# Mutational analysis of a nanobody designed against a SocA family protein

The starting design was a 117-residue nanobody (VHH) that met its target, a bacterial SocA family protein, through CDR1 and CDR3. The structures and binding effects described here, however plausible, were computed and not measured. Residues are numbered sequentially along each chain, without an antibody numbering scheme.

Target sequence: MAIEERSRVITAQAAADFVVAFSHQHGDPVSNLKLQKLLYYAQAWHLAIHDEPLFRDPIQAWVHGPVVPSVYQHYKDWAWKPIEDTPAIPALDQRTNEHLEEVMGTYGTMTAYGLELLTHEEAPWRNARAGIPADEPSNAVISHEDMKAFYRSRMNG

Starting nanobody: QVQLVESGGGLVQPGGSLRLSCAASRSIGSNYIMGWYRQAPGKERESVASHYTGGSTEYADSVKGRFTISRDNAKNTVYLQMNSLKPEDTAVYYCTTKSLISGVRSWGQGTQVTVSS

Backbone model:
């Protein structure tokens, strides 16, 4: 093994708790829709940089962009409104915390709609929806390999 | 954002050695390209050495064979070992990072290296 840090997988809910708590600390609470996009970017970049998933929960290619269904269901009662739940910040290792903070610093100031538009123009969402009309619901899973390949091509290096 | 603090500069005679250190405020192992730049008086800042996340390194032609960049991820520290120093190596040396995700570059405050008899 190259290093002893090869198994750092968390749950998508733990990542969501981080994002919600972080957004509250910065005075800009996220909606369920924005949360889902931030989880997608957290997973996609983790696959690209570390060659392993941040979480194993599937991400589906819904009409309004990528969604983690288990987390979506957890926050469904907030609908389009900012999530006012105040979860405790999860105990994550240093690399995972800093990964999530970097994702928040990069994408967290964009609107949910702006993030939706970005995901619609990118191969992972488009490939999962190939052959499906843009406004038609789908539960197609976005491929880890597609996320990894696309974001590796997008690395700023 | 990453904060960077350089140390280890100073006055050294030609032919001598120095080891520069750069402490980062957060993990630098996976998400960042690390590097050293330098700026002599009246000149533009120039790249000296880069350490990529995959482990590869690049050096300016003027320092190849004399300087070695390395990183210690456990200490969040990047080093520049400078051997066989010459008066033309006199400059302020800056540590820098570039985020793989955002592309944002951060700079340290710099440390002075003076090579003079």
């Amino acid at each position: 093994m190259a290093i002893e840090e090869r198994s750092r997988v968390i749950t998508a809910q733990a990542a969501a708790d981080f994002v919600v708590a972080f957004s509250h600390q910065h005075g800009d609470p996220v909606s369920n829709l924005k949360l889902q996009k931030l989880l997608y970017y957290a997973q996609a970049w983790h696959l690209a940089i570390h060659d392993e998933p941040l979480f194993r929960d599937p991400i589906q290619a819904w009409v309004h962009g990528p969604v983690v269904p288990s987390v979506y269901q957890h926050y469904k009662d907030w609908a389009w409104k900012p999530i006012e739940d105040t979860p405790a910040i999860p105990a994550l290792d240093q690399r995972t915390n800093e990964h999530l903070e970097e994702v928040m610093g990069t994408y967290g100031t964009m609107t949910a709609y702006g993030l939706e538009l970005l995901t619609h123009e990118e191969a992972p969402w488009r490939n999962a929806r190939a052959g499906i009309p843009a406004d038609e619901p789908s539960n197609a899973v976005i491929s880890h390999e597609d996320m990894k390949a696309f974001y590796r091509s997008r690395m700023n290096g | 954002q990453v904060q960077l603090v350089e140390s280890g500069g100073g006055l050294v005679q030609p032919g001598g050695s120095l080891r520069l250190s750069c402490a980062a405020s957060r993990s630098i192992g996976s998400n960042y390209i690390m590097g050293w730049y330098r700026q002599a008086p009246g000149k533009e800042r120039e790249s000296v050495a880069s350490h990529y996340t995959g482990g590869s390194t690049e050096y300016a032609d003027s320092v190849k064979g004399r300087f070695t960049i390395s990183r210690d991820n456990a200490k969040n520290t990047v080093y520049l070992q400078m051997n066989s120093l010459k008066p033309e190596d006199t400059a302020v040396y800056y540590c820098t990072t570039k985020s793989l995700i955002s592309g944002v570059r951060s700079w340290g405050q710099g440390t002075q290296v003076t090579v003079s008899s």

The nanobody lay against a helical surface and the adjoining C-terminal tail. The target's Glu102 formed a salt bridge with the binder's Arg26 and hydrogen bonds with its Tyr32, Ser99 and Ser102. From CDR3, Ile101 rested against the target's Trp45, Ile49, Glu102 and Thr106, while Lys98 and Leu100 followed the tail at Met155 and Asn156. In each round, a script mutated the best nanobody so far, called the working design.

## Round 1: S27N/S99K

The binder's Ser27, in CDR1, only grazed the target's Gln94 and Glu98, whereas Ser99, in CDR3, hydrogen-bonded to Glu102. The S27N/S99K variant's affinity was estimated to be lower than that of the working design, and it was discarded. No reliable binding pose emerged. Although lysine complements glutamate in charge, it may have been too long to replace a short serine contact.

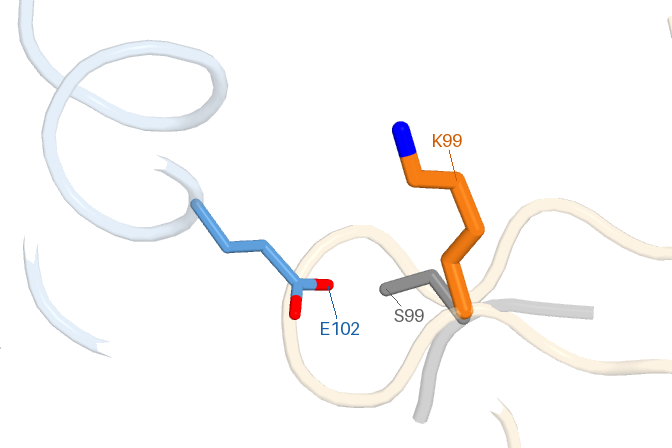
S99K beside the target's Glu102, with the old side chain in gray, the new one in orange and the target in blue. Only one of the repeated predictions is pictured each time, with dashes for its possible hydrogen bonds; the description keeps to bonds found in a majority of the models.

## Round 2: Y32W/S102H/G103S

The binder's Tyr32 and Ser102 both hydrogen-bonded to the target's Glu102. Ser102 also leaned on Thr106, and Gly103 brushed Asn156. The prediction for Y32W/S102H/G103S was much poorer binding, so the working design stood. The variant's position on the target was unresolved. Exchanging two hydroxyl-bearing side chains for bulkier rings could have disrupted the bonding around the glutamate.

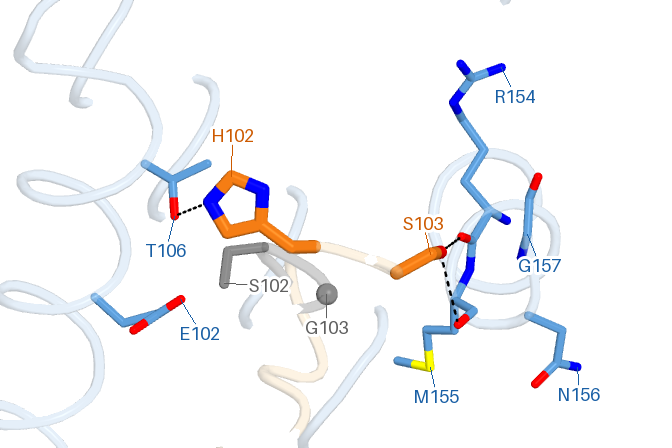
S102H and G103S with the target's Glu102, Thr106 and Arg154 to Gly157.

## Round 3: N31F/G103S

Asn31, in CDR1, made slight contact with the target's Ile49, His50, His99 and Glu102, as did the binder's Gly103 with Asn156. The computed effect of N31F/G103S on affinity was strongly detrimental, and the pair was dropped. The model offered no dependable complex, and the faint original contacts explain little. Phenylalanine may have crowded a partly polar site, or CDR3 may have needed the flexibility of glycine.

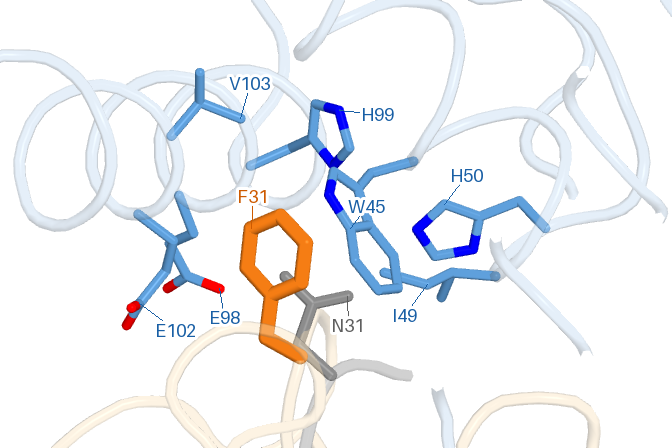
N31F among the target's Ile49, His50, His99 and Glu102.

## Round 4: R26Q/N31L/I101F

This round altered the binder's Arg26, which paired with the target's Glu102, and the lightly engaged Asn31. It also replaced Ile101, which lay against Trp45, Ile49, Glu102 and Thr106 and bonded through its backbone to Asn156. Introducing R26Q/N31L/I101F sharply lowered predicted affinity, leaving the working design unchanged. No pose could be trusted. Glutamine cannot form a salt bridge, and a rigid phenyl ring may have fitted poorly between the target's helices.

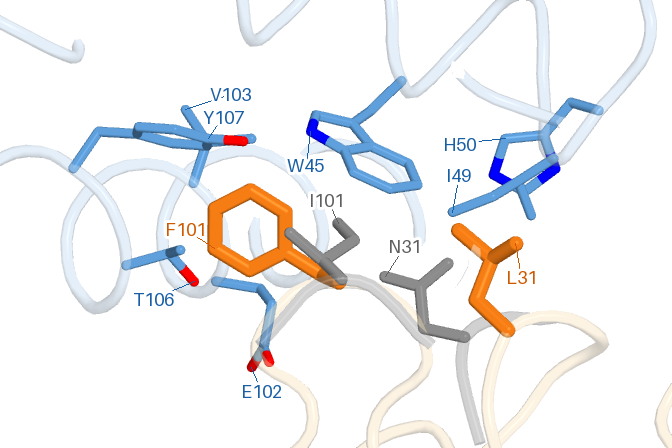
I101F and N31L laid onto the earlier design's pose, near the target's Trp45, Ile49, His50 and Glu102.

## Round 5: S30R/Y52F/S102T

The binder's Ser30 skimmed the target's Ile49, His50 and Arg95, Tyr52 in CDR2 had no persistent partner, and Ser102 engaged Glu102 and Thr106. The affinity of S30R/Y52F/S102T was estimated to fall below that of the working design, and the variant was set aside. Its binding mode was uncertain. An arginine near the target's Arg95 could have been repelled, and threonine's branch could have misdirected the hydroxyl at position 102.

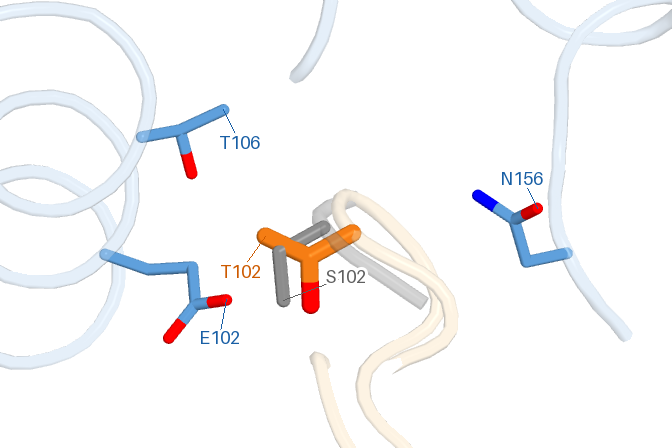
S102T with the target's Glu102, Thr106 and Asn156.

## Round 6: N31P/I33R/I101V/S102T

In CDR1, Asn31 touched the target lightly and Ile33 rested on its terminal Gly157. In CDR3, Ile101 occupied the patch around the target's Trp45 and Ile49, and Ser102 bonded to Glu102. Predicted binding for N31P/I33R/I101V/S102T was far poorer, and none of the mutations was kept. The variant found no well-defined placement. Proline may have distorted CDR1 and valine would offer less packing surface, but the individual effects could not be separated.

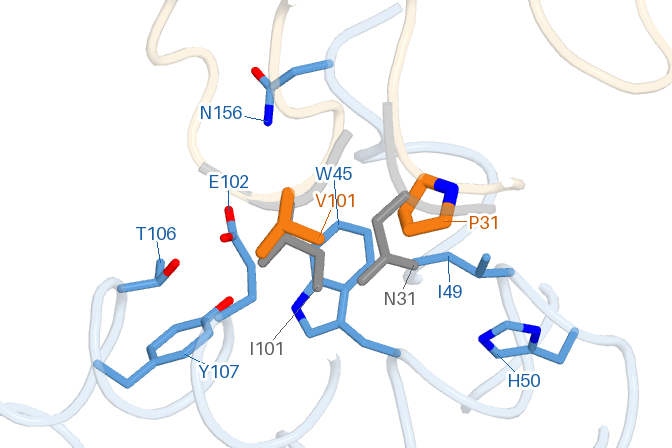
I101V and N31P laid onto the earlier design's pose, with the target's Trp45, Ile49, His50 and Glu102.

## Round 7: R26K/N31R/Y32R/I101R

The binder's Arg26, Asn31, Tyr32 and Ile101 all touched the target's Glu102, with Ile101 also covering Trp45 and Ile49. The modelled effect of R26K/N31R/Y32R/I101R was severely detrimental to affinity, and the working design was retained. No credible pose was obtained. Positive charge near an acidic helix was apparently insufficient in itself, perhaps because arginine at position 101 brought that charge onto a hydrophobic patch.

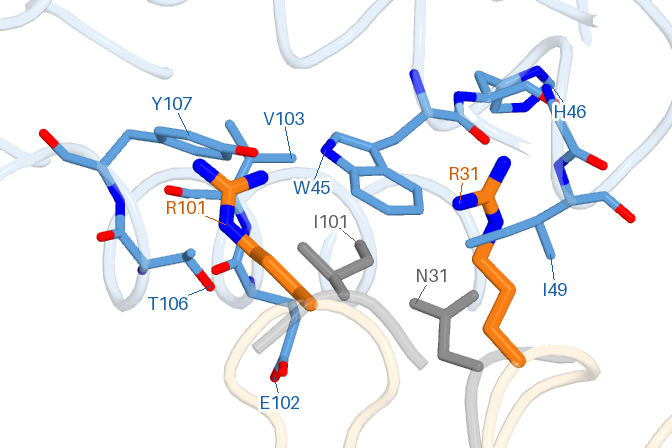
I101R and N31R laid onto the earlier design's pose, near the target's Trp45, Ile49, Glu102 and Thr106.

## Round 8: S99Y/L100Q

The binder's Ser99 hydrogen-bonded to the target's Glu102, while Leu100 lay on Met155 and bonded through its main chain to Asn156. Introducing S99Y/L100Q reduced the expected affinity, so it was not pursued. The complex was poorly defined. Tyrosine, like lysine earlier, may have been too large for position 99, and polar glutamine would be a less suitable partner for methionine.

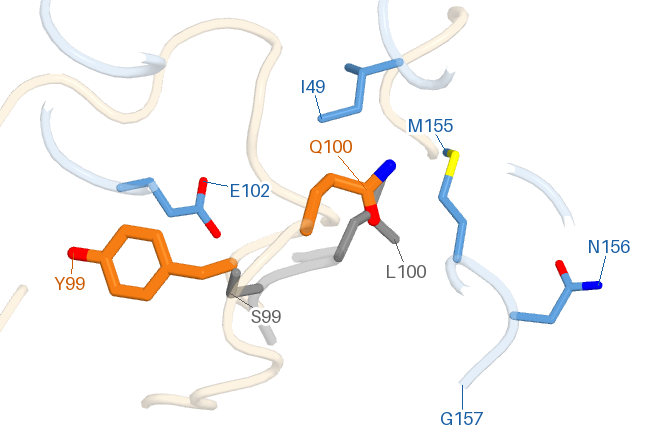
L100Q and S99Y with the target's Ile49, Glu102, Met155 and Asn156.

## Round 9: S102P

Only the binder's Ser102, which bonded to the target's Glu102 and contacted Thr106, was changed. The S102P variant was estimated to have lower affinity than the working design and was rejected. It lacked a dependable pose. Proline has neither a side-chain donor nor a backbone NH, and it restricts the chain, so the loss could reflect missing hydrogen bonding, an altered CDR3 shape or both.

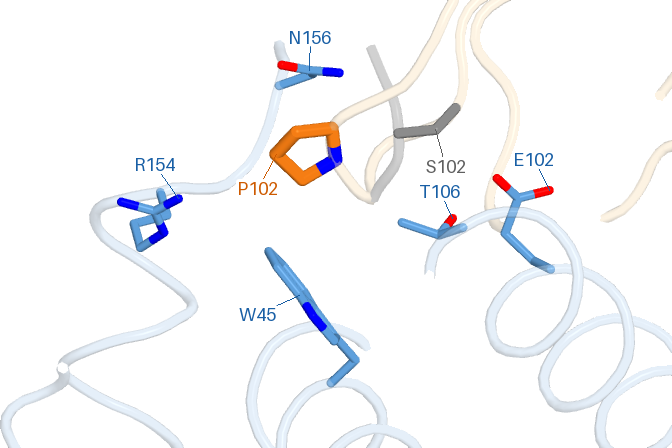
S102P with the target's Trp45, Glu102, Thr106 and Asn156.

## Round 10: N31Q/V104R

The binder's Asn31 sat at the edge of contact with the target's Ile49, His50, His99 and Glu102, and Val104 in CDR3 had no lasting partner. The prediction for N31Q/V104R was improved binding, and it became the working design.

Gln31 hydrogen-bonded to the backbone of the target's Glu98 and lay against Glu102. The binder's Arg104 only brushed Gly105, and its Arg26 gained a salt bridge to Glu101. Glutamine's extra methylene plausibly brought the amide within reach of the helix, although the added charge of Arg104 may also have contributed.

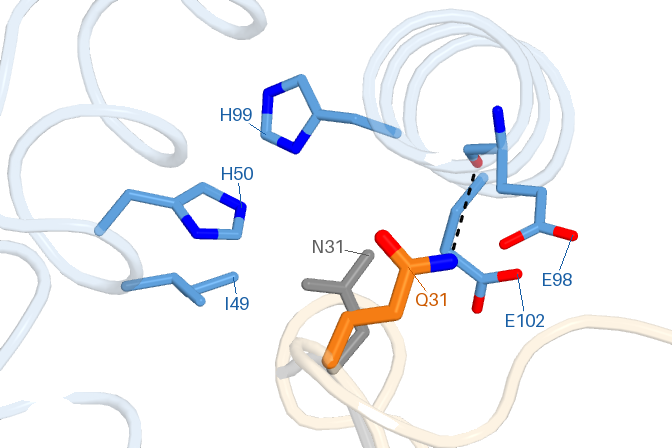
N31Q with the target's Ile49, His50, Glu98, His99 and Glu102.

## Round 11: I28R/S30R/Q31P/I101V

In the new working design, Ile28 had no regular contact, Ser30 rested on the target's Arg95, and Gln31 engaged Glu98 and Glu102. The binder's Ile101 still met Trp45, Ile49, Glu102 and Thr106. The predicted effect of I28R/S30R/Q31P/I101V on affinity was strongly detrimental, so the round 10 design remained. No convincing complex formed. Proline removed the newly acquired amide, while charge repulsion at position 30 and reduced packing at 101 were again possible causes.

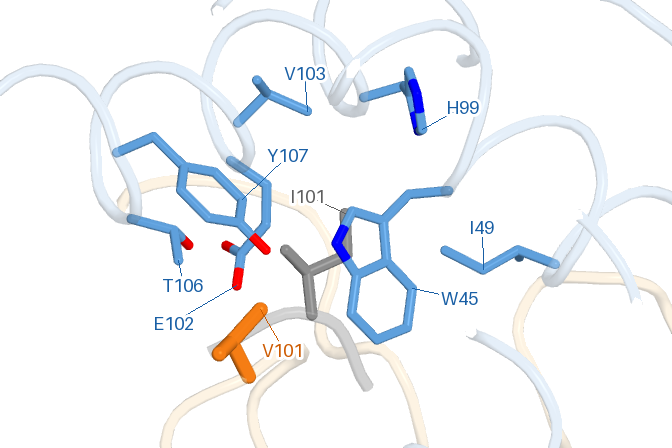
I101V among the target's Trp45, Ile49, Glu102, Val103 and Thr106.

## Round 12: S27R/G29R/L100M

The binder's Ser27 now hydrogen-bonded to the target's Glu98 through both side chain and backbone. Gly29 had no stable contact, and Leu100 lay against the target's Ile49 and Met155. Introducing S27R/G29R/L100M raised the predicted affinity, and all three mutations were carried forward.

Arg27 formed a salt bridge with the target's Glu98 and leaned on Gln94, while Arg29 paired with Glu98, Glu101 and Glu102. Met100 kept leucine's partners, and the binder's Gln31 gained contact with Ile49 and His99. In exchange, Arg26 lost its bridge to Glu101, and Ser99 and Ile101 lost their contacts with the target's Glu102. Charge pairing along the acidic face of the helix was the likeliest benefit, though no mutation was tested alone.

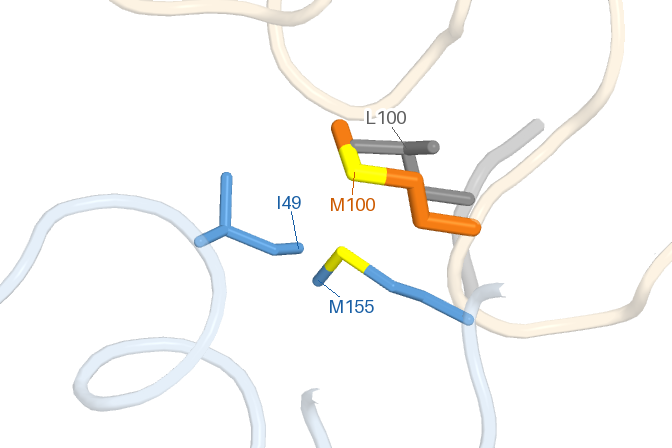
L100M with the target's Ile49 and Met155.

## Round 13: E58K/I101M/S102N/R105S

Neither Glu58 in CDR2 nor Arg105 in CDR3 consistently touched the target. The binder's Ile101 contacted Trp45, Ile49 and Thr106, and its Ser102 now met only Thr106. The affinity of E58K/I101M/S102N/R105S was estimated to exceed that of the working design, which it replaced.

Met101 lay against the target's Trp45, Glu102, Val103 and Thr106, and Asn102 hydrogen-bonded to both Glu102 and Thr106. The backbones of Met100 and Met101 bonded to the target's Asn156, which the binder's Lys98 also touched. Lys58 merely grazed Gly157, and Ser105 remained unengaged. Flexible methionine may have adapted to the hydrophobic patch while asparagine spanned two polar partners, but the gain belonged to the set as a whole.

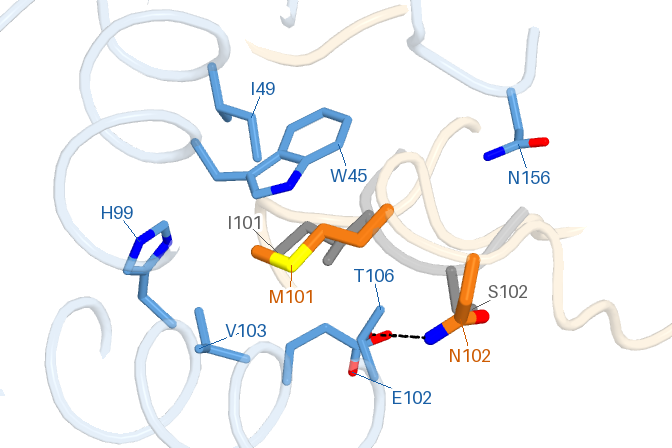
I101M and S102N with the target's Trp45, Glu102, Val103, Thr106 and Asn156.

## Round 14: Y32L/K58Q

The binder's Tyr32 both hydrogen-bonded to and lay against the target's Glu102, whereas Lys58 scarcely reached Gly157. Computed binding for Y32L/K58Q was much poorer, and the round 13 design was kept. The variant could not be placed reliably. Loss of the tyrosine hydroxyl was the more likely cause, consistent with the earlier tryptophan and arginine variants, although each included other mutations.

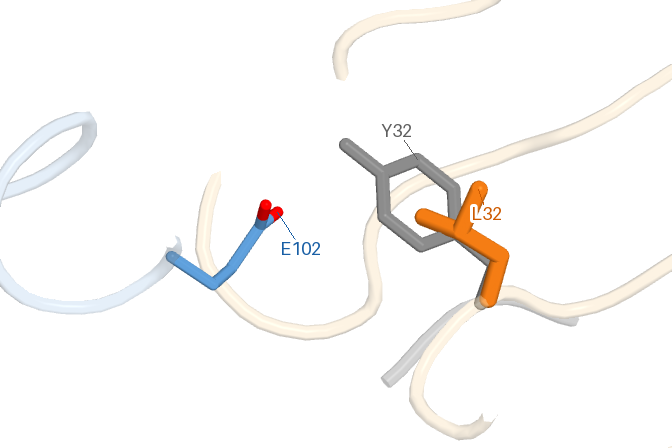
Y32L beside the target's Glu102.

## Round 15: I33T

Ile33, in CDR1, by now made only glancing contact with the target's Asn156 and Gly157. The predicted effect of I33T on affinity was beneficial, and the mutation was adopted.

Thr33 touched the same residues just as lightly. Elsewhere, the binder's Ser30 settled against Arg95 and its Ser50 hydrogen-bonded to the backbone of Gly157, while Lys98 lost contact with Asn156. Threonine's own contacts did not explain the gain, but a smaller, more polar residue may have let the target's tail sit more comfortably.

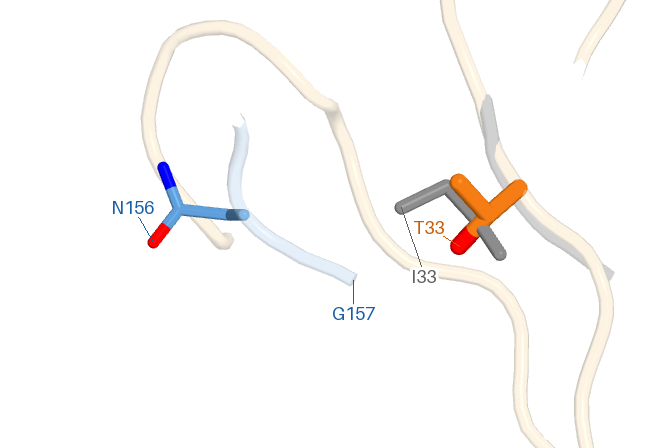
I33T with the target's Asn156 and Gly157.

## The resulting design

The best design overall was that of round 15, carrying S27R/G29R/N31Q/I33T/E58K/L100M/I101M/S102N/V104R/R105S. It was predicted to bind far better than the starting nanobody, with a well-defined interface.

Final nanobody: QVQLVESGGGLVQPGGSLRLSCAASRRIRSQYTMGWYRQAPGKERESVASHYTGGSTKYADSVKGRFTISRDNAKNTVYLQMNSLKPEDTAVYYCTTKSMMNGRSSWGQGTQVTVSS

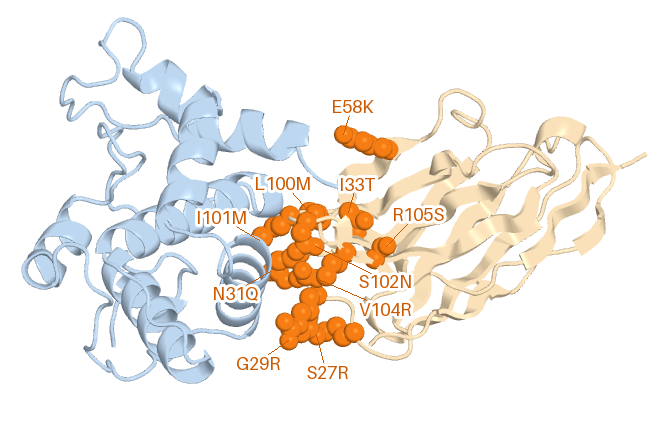
The final complex, with the target in pale blue, the binder in pale orange and side chains that differ from the start as orange spheres.

## What the target favored in a binder

The predictions favored positive and hydrogen-bonding side chains along the target's acidic helix. In the final model, the binder's Arg27 and Arg29 paired with Glu98, and Arg29 also with Glu101. The target's Glu102 was the polar hub, forming a salt bridge with the binder's Arg104 and hydrogen bonds with its Tyr32, Ser99 and Asn102. Glutamine at binder position 31 fitted among the target's Ile49, Glu98, His99 and Glu102.

Flexible hydrophobic side chains were favored at binder positions 100 and 101, where Met100 covered the target's Ile49 and Met155, and Met101 covered Trp45, Val103 and Thr106. The target's tail was held by backbone bonding from Met100 to Asn156 and a hydrogen bond from the binder's Ser50 to Gly157, with threonine preferred to isoleucine at nearby binder position 33.

The clearest change to avoid was proline at binder position 102, the only disfavored mutation tested alone. Combined mutations gave more tentative warnings against replacing Tyr32, enlarging Ser99 or Gly103, placing arginine at 30 or 33, and putting glutamine at 100. The same held for phenylalanine, leucine, proline or arginine at 31, phenylalanine, valine or arginine at 101, and histidine or threonine at 102. Overall, the predictions favored added positive charge where it could reach the target's glutamates while leaving the hydrophobic contacts intact.